Editing a minibinder against the thioredoxin-like protein CITRX2

The target was CITRX2, a chloroplast thioredoxin-like protein from Nicotiana benthamiana. Its binding site consisted mostly of loops, with contributions from helices and a strand.

Target sequence: EDYLVKKVSAKDIQELIKGERNVPLIIDFYATWCGPCILMAQELEMLAVEYESNALIVKVDTDDEYEFARDMQVRGLPTLYFISPDPNKDAIRTEGLIPIQMMRDIINNDL

Starting minibinder, 89 residues: SDEAKEALAQRMIDIWAEEAEENPELPDPPETLSLIPQDDDIYTYANLKFSLTFRLGDDGEAVVVEAVGNPKRPAYRPLYDALVAEFSR

Backbone model:
């Protein structure tokens, strides 16, 4: 079955941040053994359907990219980063499960 | 209850602080822990190294019902073991 939220590497993320884009980037830091992370992934698939071409939504396996996750100050799982296409705006980080409406609000109003 | 969740989180933070004093490679505890509901009485805490799932009773008693993760990371092993021991029957 095809998933809209693609698993990416730390290198892929760094290129997405460095490159030009005109939509927000949302990063889901997860682990395969983390129960709540499975729930977040399901919510993010629904969010990806809703935003389609208006947001880039990706996920990073923290066991594959442990050093990158640590460097990004990820401590609790799941952790989301919301990164504006405007390089002058600060990223927004959330930890734990958050309601999909909060994700919409961040994307629509703060990025 | 929300009171029981907050008490569990604080007990975990306190144990973490004690372990960090004895294990200098262990990071300082966070100010708060996110306990994520899985079912009515079931809550999970997860970080980069491990996840613990608790049954939280009406009386405020917490018991670990599942412990998963990568305890091979040396700095976190004493913490993982201490939390499992504290909340085991």
């Amino acid at each position: 079955e095809d998933y809209l939220v693609k698993k990416v590497s730390a290198k892929d993320i760094q290129e997405l941040i460095k490159g030009e884009r005109n939509v927000p980037l949302i990063i889901d830091f997860y682990a395969t053994w983390c129960g709540p992370c499975i729930l977040m992934a399901q919510e993010l698939e629904m969010l990806a359907v809703e935003y389609e071409s208006n947001a880039l939504i990706v996920k990073v396996d923290t066991d594959d990219e442990y050093e990158f996750a640590r460097d990004m100050q990820v401590r609790g799982l799941p952790t989301l980063y919301f990164i504006s296409p405007d390089p002058n705006k600060d990223a927004i980080r959330t930890e734990g499960l958050i309601p999909i409406q909060m994700m919409r609000d961040i994307i629509n109003n703060d990025l | 209850s929300d009171e029981a969740k907050e008490a569990l989180a604080q007990r975990m933070i306190d144990i973490w602080a004690e372990e960090a004093e004895e294990n200098p490679e262990l990071p300082d505890p966070p100010e708060t822990l996110s306990l994520i509901p899985q079912d009515d009485d079931i809550y999970t805490y997860a970080n980069l190294k491990f996840s613990l799932t608790f049954r939280l009773g009406d009386d405020g008693e917490a018991v670990v019902v599942e412990a998963v993760g990568n305890p091979k990371r040396p700095a976190y092993r004493p913490l993982y073991d201490a939390l499992v021991a504290e909340f085991s029957r």

The site included the target's aromatic W33 and Y66, nonpolar P36, L77 and L97, and charged D63, R75 and E95. All structures and binding effects described here were computed by a model rather than measured. Each design made one edit to the running best, initially the starting binder, which the model could not place reliably on the target.

Design 1, K49L, was predicted to stabilize the complex. The binder now took up a defined position, with the new loop leucine against target Y66. The gain could have come from removing the long, charged lysine rather than from anything particular to leucine. This design became the running best.

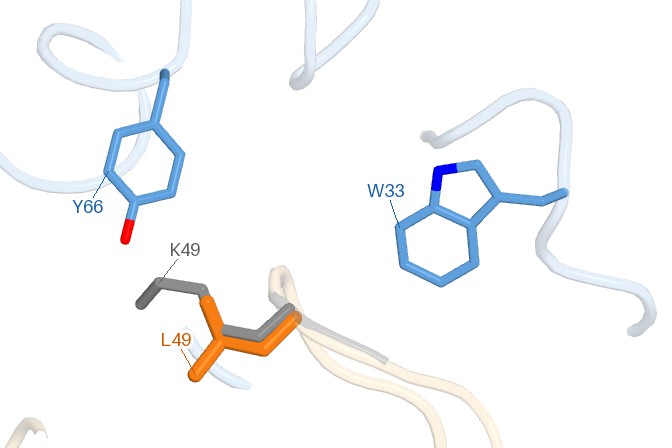
Binder edit K49L near target W33 and Y66, with the old side chain gray, the new one orange and target residues blue. These views use one predicted model apiece and draw its polar contacts as dashes; a bond that most other predictions lack is treated as absent in the text.

Design 2, L48F, ranked far worse and was dropped. The binder's loop residue L48 had nestled against target T62, Y66, A69, V74 and L77, but with phenylalanine the model found no dependable arrangement. Both side chains are hydrophobic, which suggests that size and shape mattered here.

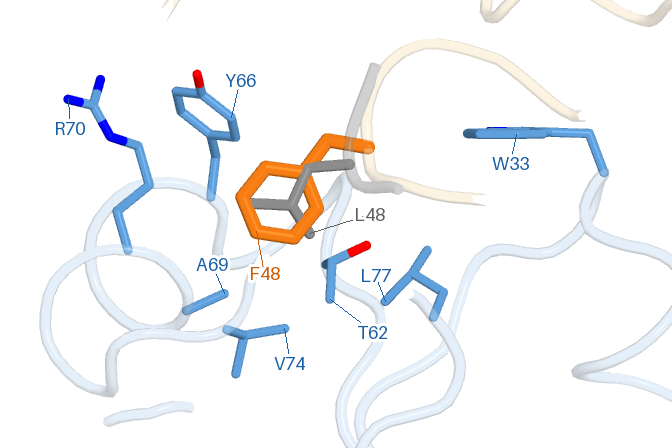
L48F among target W33, T62, Y66, A69, V74 and L77.

Design 3, N47W, was computed to be strongly unfavorable and was discarded. The asparagine, on the binder's second strand, had only grazed target W33, R75, G76 and L77. Tryptophan left the binder's placement uncertain, perhaps because its large ring had no room there.

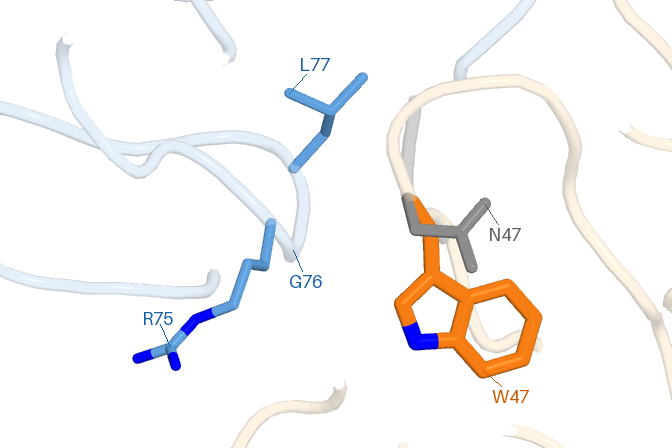
N47W beside target R75, G76 and L77.

Design 4, N70K, ranked worse and was not kept. The loop asparagine had rested on target W33 and hydrogen bonded to target D63, whereas lysine made no lasting contact. A positive charge can pair with aspartate, but the short amide apparently had the better geometry.

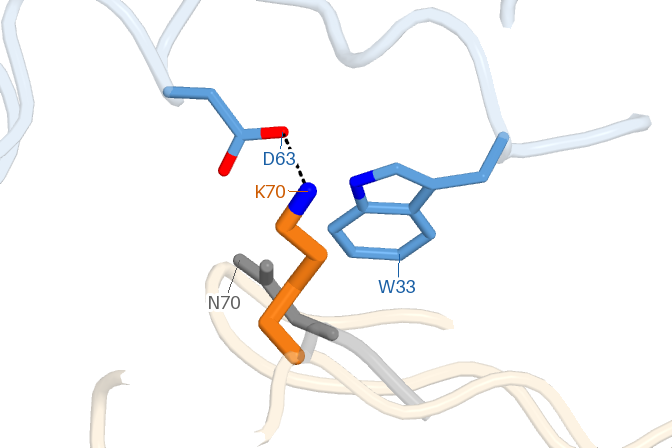
N70K with target W33 and D63.

Design 5, L49G, was computed to be favorable. Glycine gave up the leucine's contact with target Y66, and binder S34 lost its hydrogen bond to target E95, so the contacts do not explain the gain. Glycine may have let the loop bend more comfortably. G49 was carried forward.

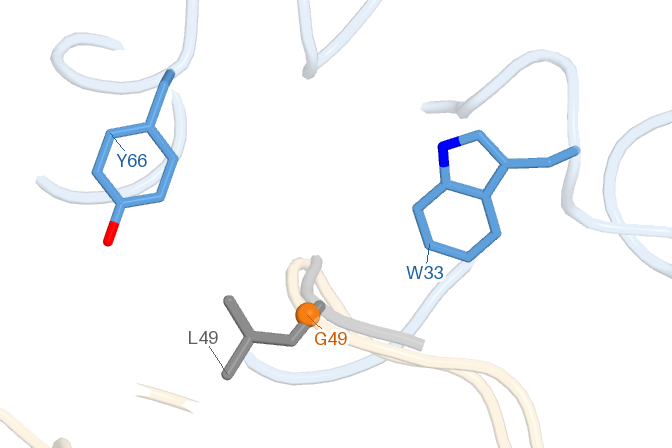
L49G near target W33 and Y66.

Design 6, K72R, was much less likely to bind, by the model, and was set aside. The loop lysine had lain against target D63, while the arginine variant had no reliable placement. Since the charge was preserved, the shape of the charged group may have mattered.

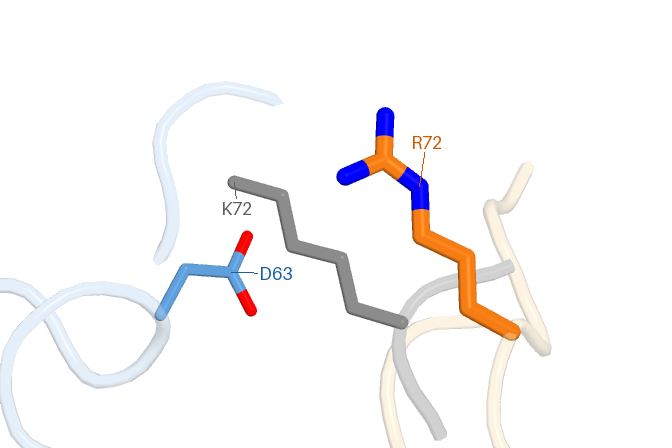
K72R overlaid on the earlier design's pose, beside target D63.

Design 7, T32V, ranked far worse and was dropped. This loop threonine had no persistent contact with the target, yet exchanging its hydroxyl for a methyl left the complex poorly defined. The contacts offer no explanation, though an effect on the binder's own loop is possible.

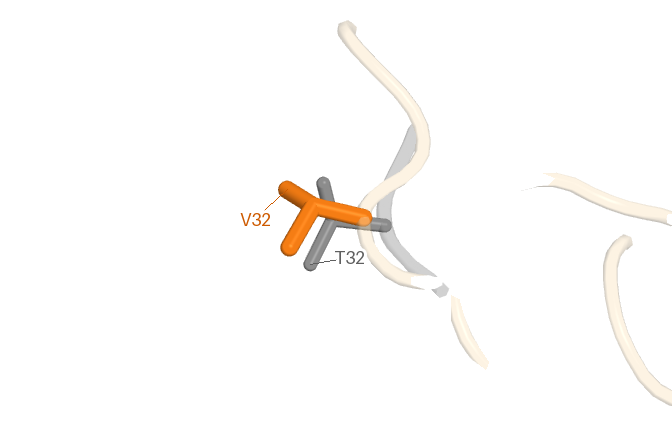
T32V overlaid on the earlier design's pose, with no target residue near enough to draw.

Design 8, K72H, was predicted to destabilize the complex greatly, so lysine stayed. Where lysine had met target D63, histidine gave no trustworthy arrangement. Being shorter and mostly neutral, it was probably a poorer partner for the carboxylate.

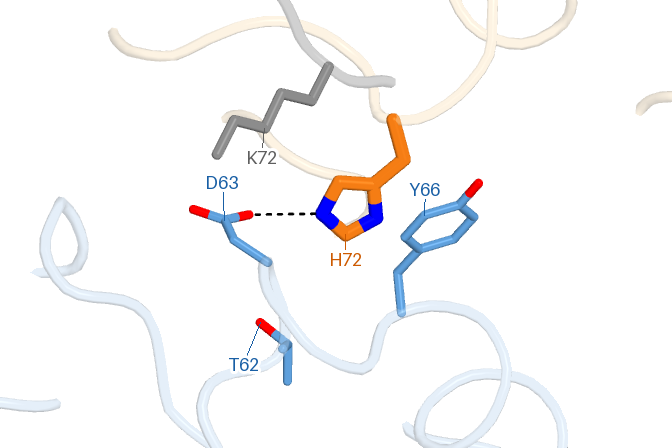
K72H near target T62, D63 and Y66.

Design 9, L48D, was computed to be highly unfavorable and was rejected. In the running best, the leucine touched target T62, Y66 and L77. With aspartate the binder had no clear position, plausibly because burying a charge against this largely nonpolar patch is costly.

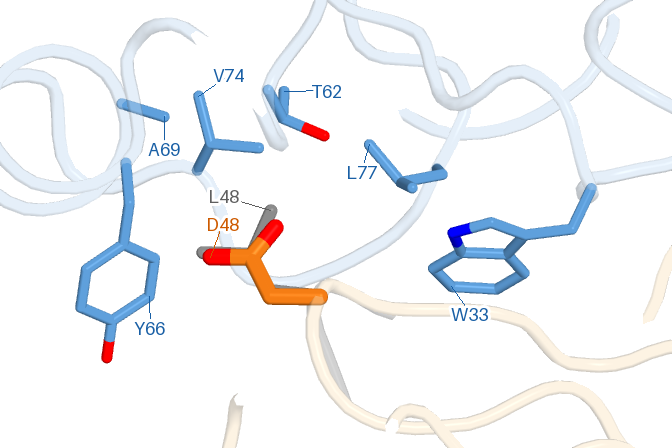
L48D superimposed on the earlier design's pose, among target T62, Y66 and L77.

Design 10, A46D, ranked far worse and was discarded. The alanine, on the binder's second strand, had formed a main-chain hydrogen bond with the backbone of target L77. Aspartate could in principle make the same bond, but the model no longer settled on a complex. A larger, charged side chain may not fit where the backbones come so close.

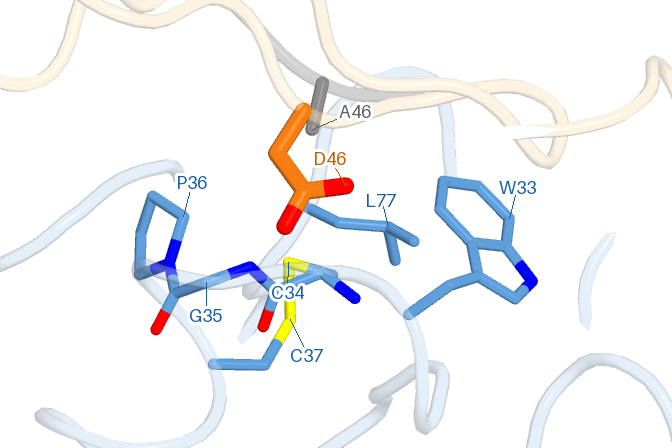
A46D overlaid on the earlier design's pose, near target W33, C34, P36 and L77.

Design 11, S51T, made binding much less likely, by the model, and serine was retained. On the binder's third strand, it had sat against target W33. Threonine adds only a methyl group, yet the placement became unreliable, suggesting little tolerance for branching beside that ring.

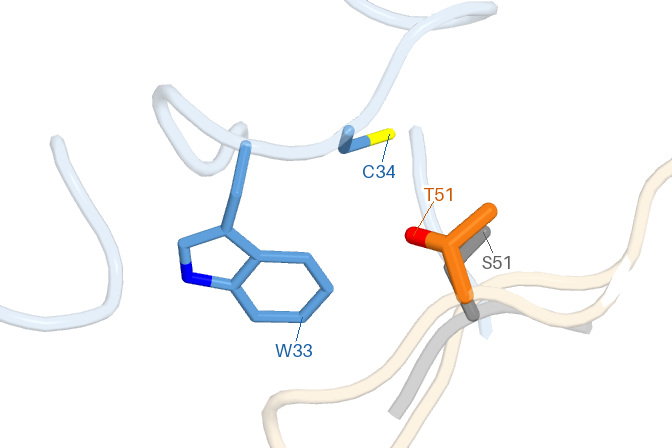
S51T superimposed on the earlier design's pose, beside target W33 and C34.

Design 12, S34F, was predicted to be strongly destabilizing and was dropped. The loop serine had leaned on target E95, and phenylalanine left the binding mode unresolved. A bulky nonpolar ring was probably a poor neighbor for the glutamate.

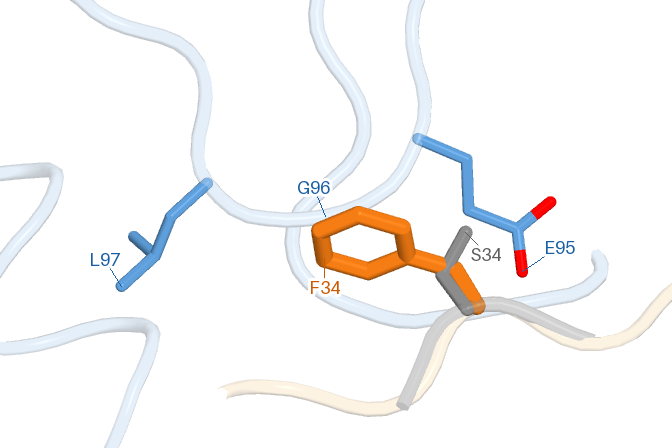
S34F overlaid on the earlier design's pose, near target E95, G96 and L97.

Design 13, Y76F, ranked better. This residue on the binder's second helix only brushed target Y66, both before and after losing its hydroxyl, so the contacts do not account for the improvement. F76 joined G49 in the running best.

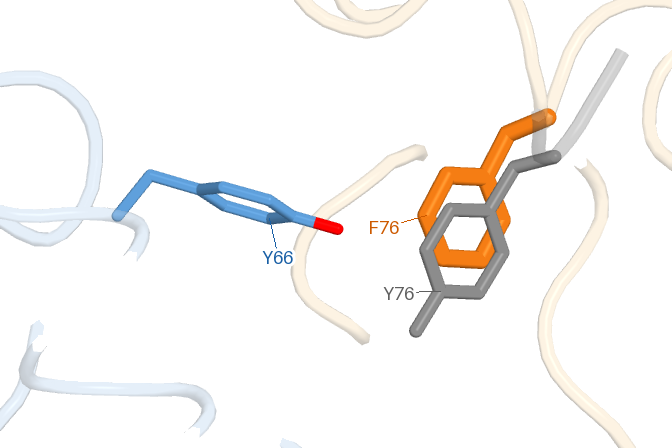
Y76F near target Y66.

Design 14, R73P, was computed to be very unfavorable and was not kept. The loop arginine had lain against target Y66, but the proline variant could not be placed with confidence. Arginine can offer an aromatic ring both a flat surface and a positive charge. Proline removed these and may also have distorted the loop.

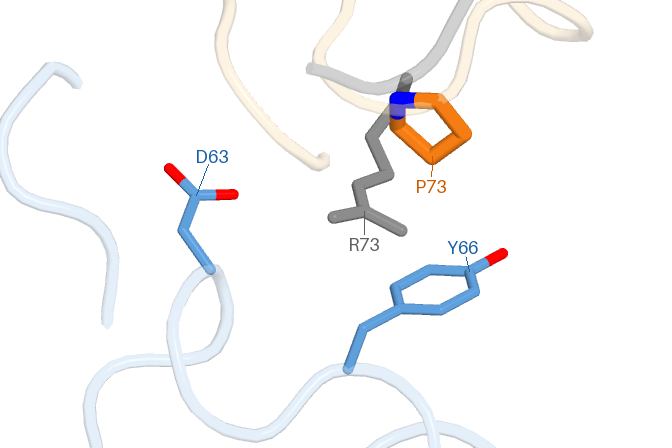
R73P superimposed on the earlier design's pose, with target D63 and Y66.

Design 15, R73Y, ranked far worse, and arginine stayed. Tyrosine might have taken over the contact with target Y66, but no well-defined complex emerged. Together with the proline result, this suggests a need for arginine's reach or charge.

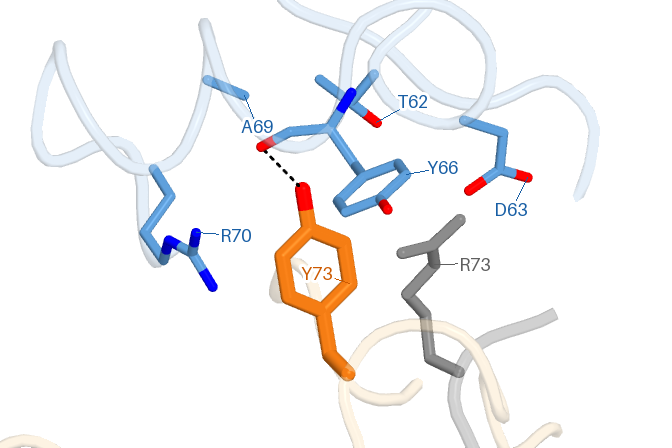
R73Y near target T62, D63, Y66, A69 and R70.

Design 16, K72E, was predicted to destabilize the complex severely and was rejected. It put a negative charge where lysine had touched target D63, and the binder's position became uncertain. Repulsion is plausible, although the arginine result suggests that charge was only part of lysine's contribution.

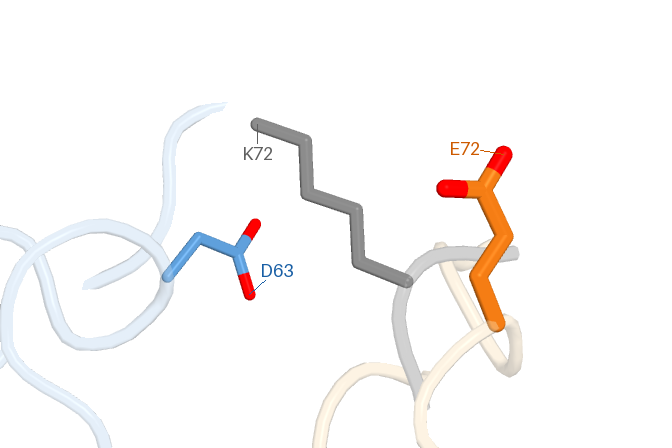
K72E beside target D63.

Design 17 repeated L48D, now with F76 present, and ranked far worse. Leucine's packing against target T62, Y66 and L77 again gave way to an ill-defined complex. The gain at binder position 76 evidently could not offset the loss, and leucine was kept.

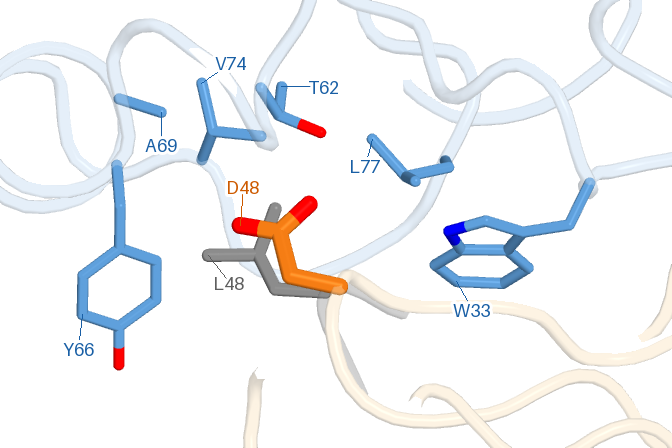
L48D overlaid on the earlier design's pose, near target T62, Y66, A69 and L77.

Design 18, I36A, was far less likely to bind, by the model, and was discarded. The isoleucine, on the binder's first strand, had covered target P36, G96 and L97. Alanine yielded no reliable placement, probably because its lone methyl could not span that nonpolar surface.

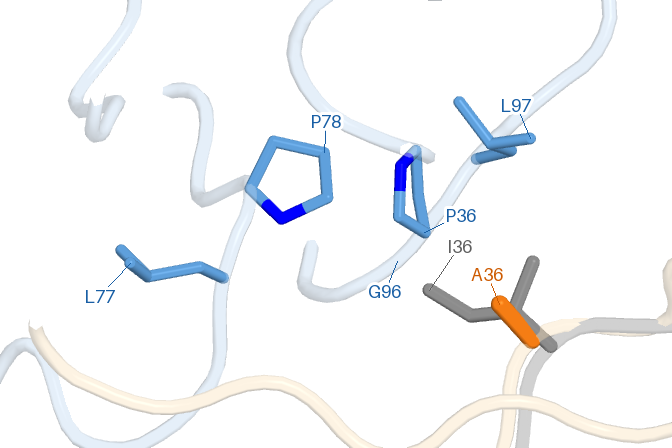
I36A superimposed on the earlier design's pose, among target P36, L77, P78, G96 and L97.

Design 19, G69F, was predicted to stabilize the complex and was kept. This position on the binder's fourth strand made no consistent target contact as either residue, so direct contacts do not explain the result. Phenylalanine suits strands better than glycine does and may have steadied the neighboring binder residues V68 and N70.

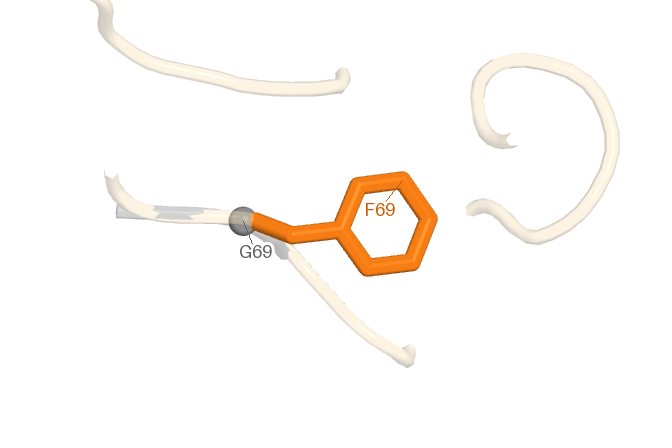
G69F, with no target residue near enough to draw.

The best design overall carried K49G+G69F+Y76F relative to the start. It ranked far better than the starting binder, and its interface was predicted with confidence.

Final sequence: SDEAKEALAQRMIDIWAEEAEENPELPDPPETLSLIPQDDDIYTYANLGFSLTFRLGDDGEAVVVEAVFNPKRPAFRPLYDALVAEFSR

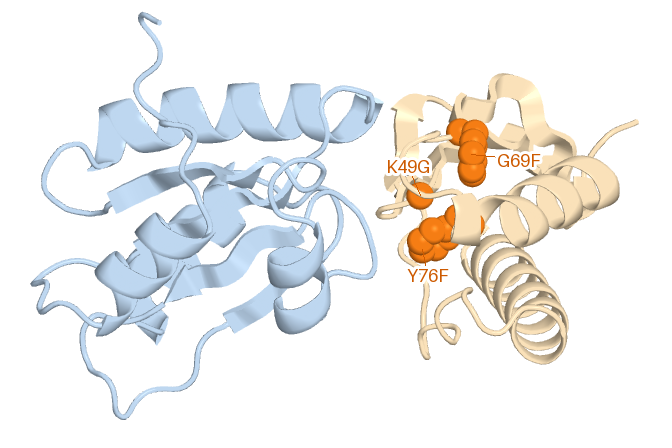
The whole final complex, with the target pale blue, the binder pale orange and side chains that differ from the start as orange spheres.

Against this target, the predictions favored a binder that laid a strand along the site, with A46 bonded to the backbone of target L77, Y45 bonded to the backbone of target R75 and T44 against target P36. They favored well-fitted aliphatic side chains on either side: leucine at binder position 48 against target T62, Y66 and A69, and isoleucine at 36 against target P36, G96 and L97.

Target W33 was met by binder S51, V68 and N70, with serine preferred at 51 and asparagine at 70, where it also hydrogen bonded to target D63. The model further favored lysine at binder position 72 beside target D63, arginine at 73 against target Y66, and serine at 34, which hydrogen bonded to target E95 in the final complex. Binder D28 and P30 contacted target R75 but, like T44, Y45 and V68, were never edited.

The predictions argued against large rings at binder positions 34, 47 and 48, acidic side chains at 46, 48 and 72, and trimming I36. Even the conservative T32V, S51T and K72R fared badly. The favored edits left the main contact residues intact and placed glycine at 49 and phenylalanine at 69 and 76, where they had little or no contact with the target.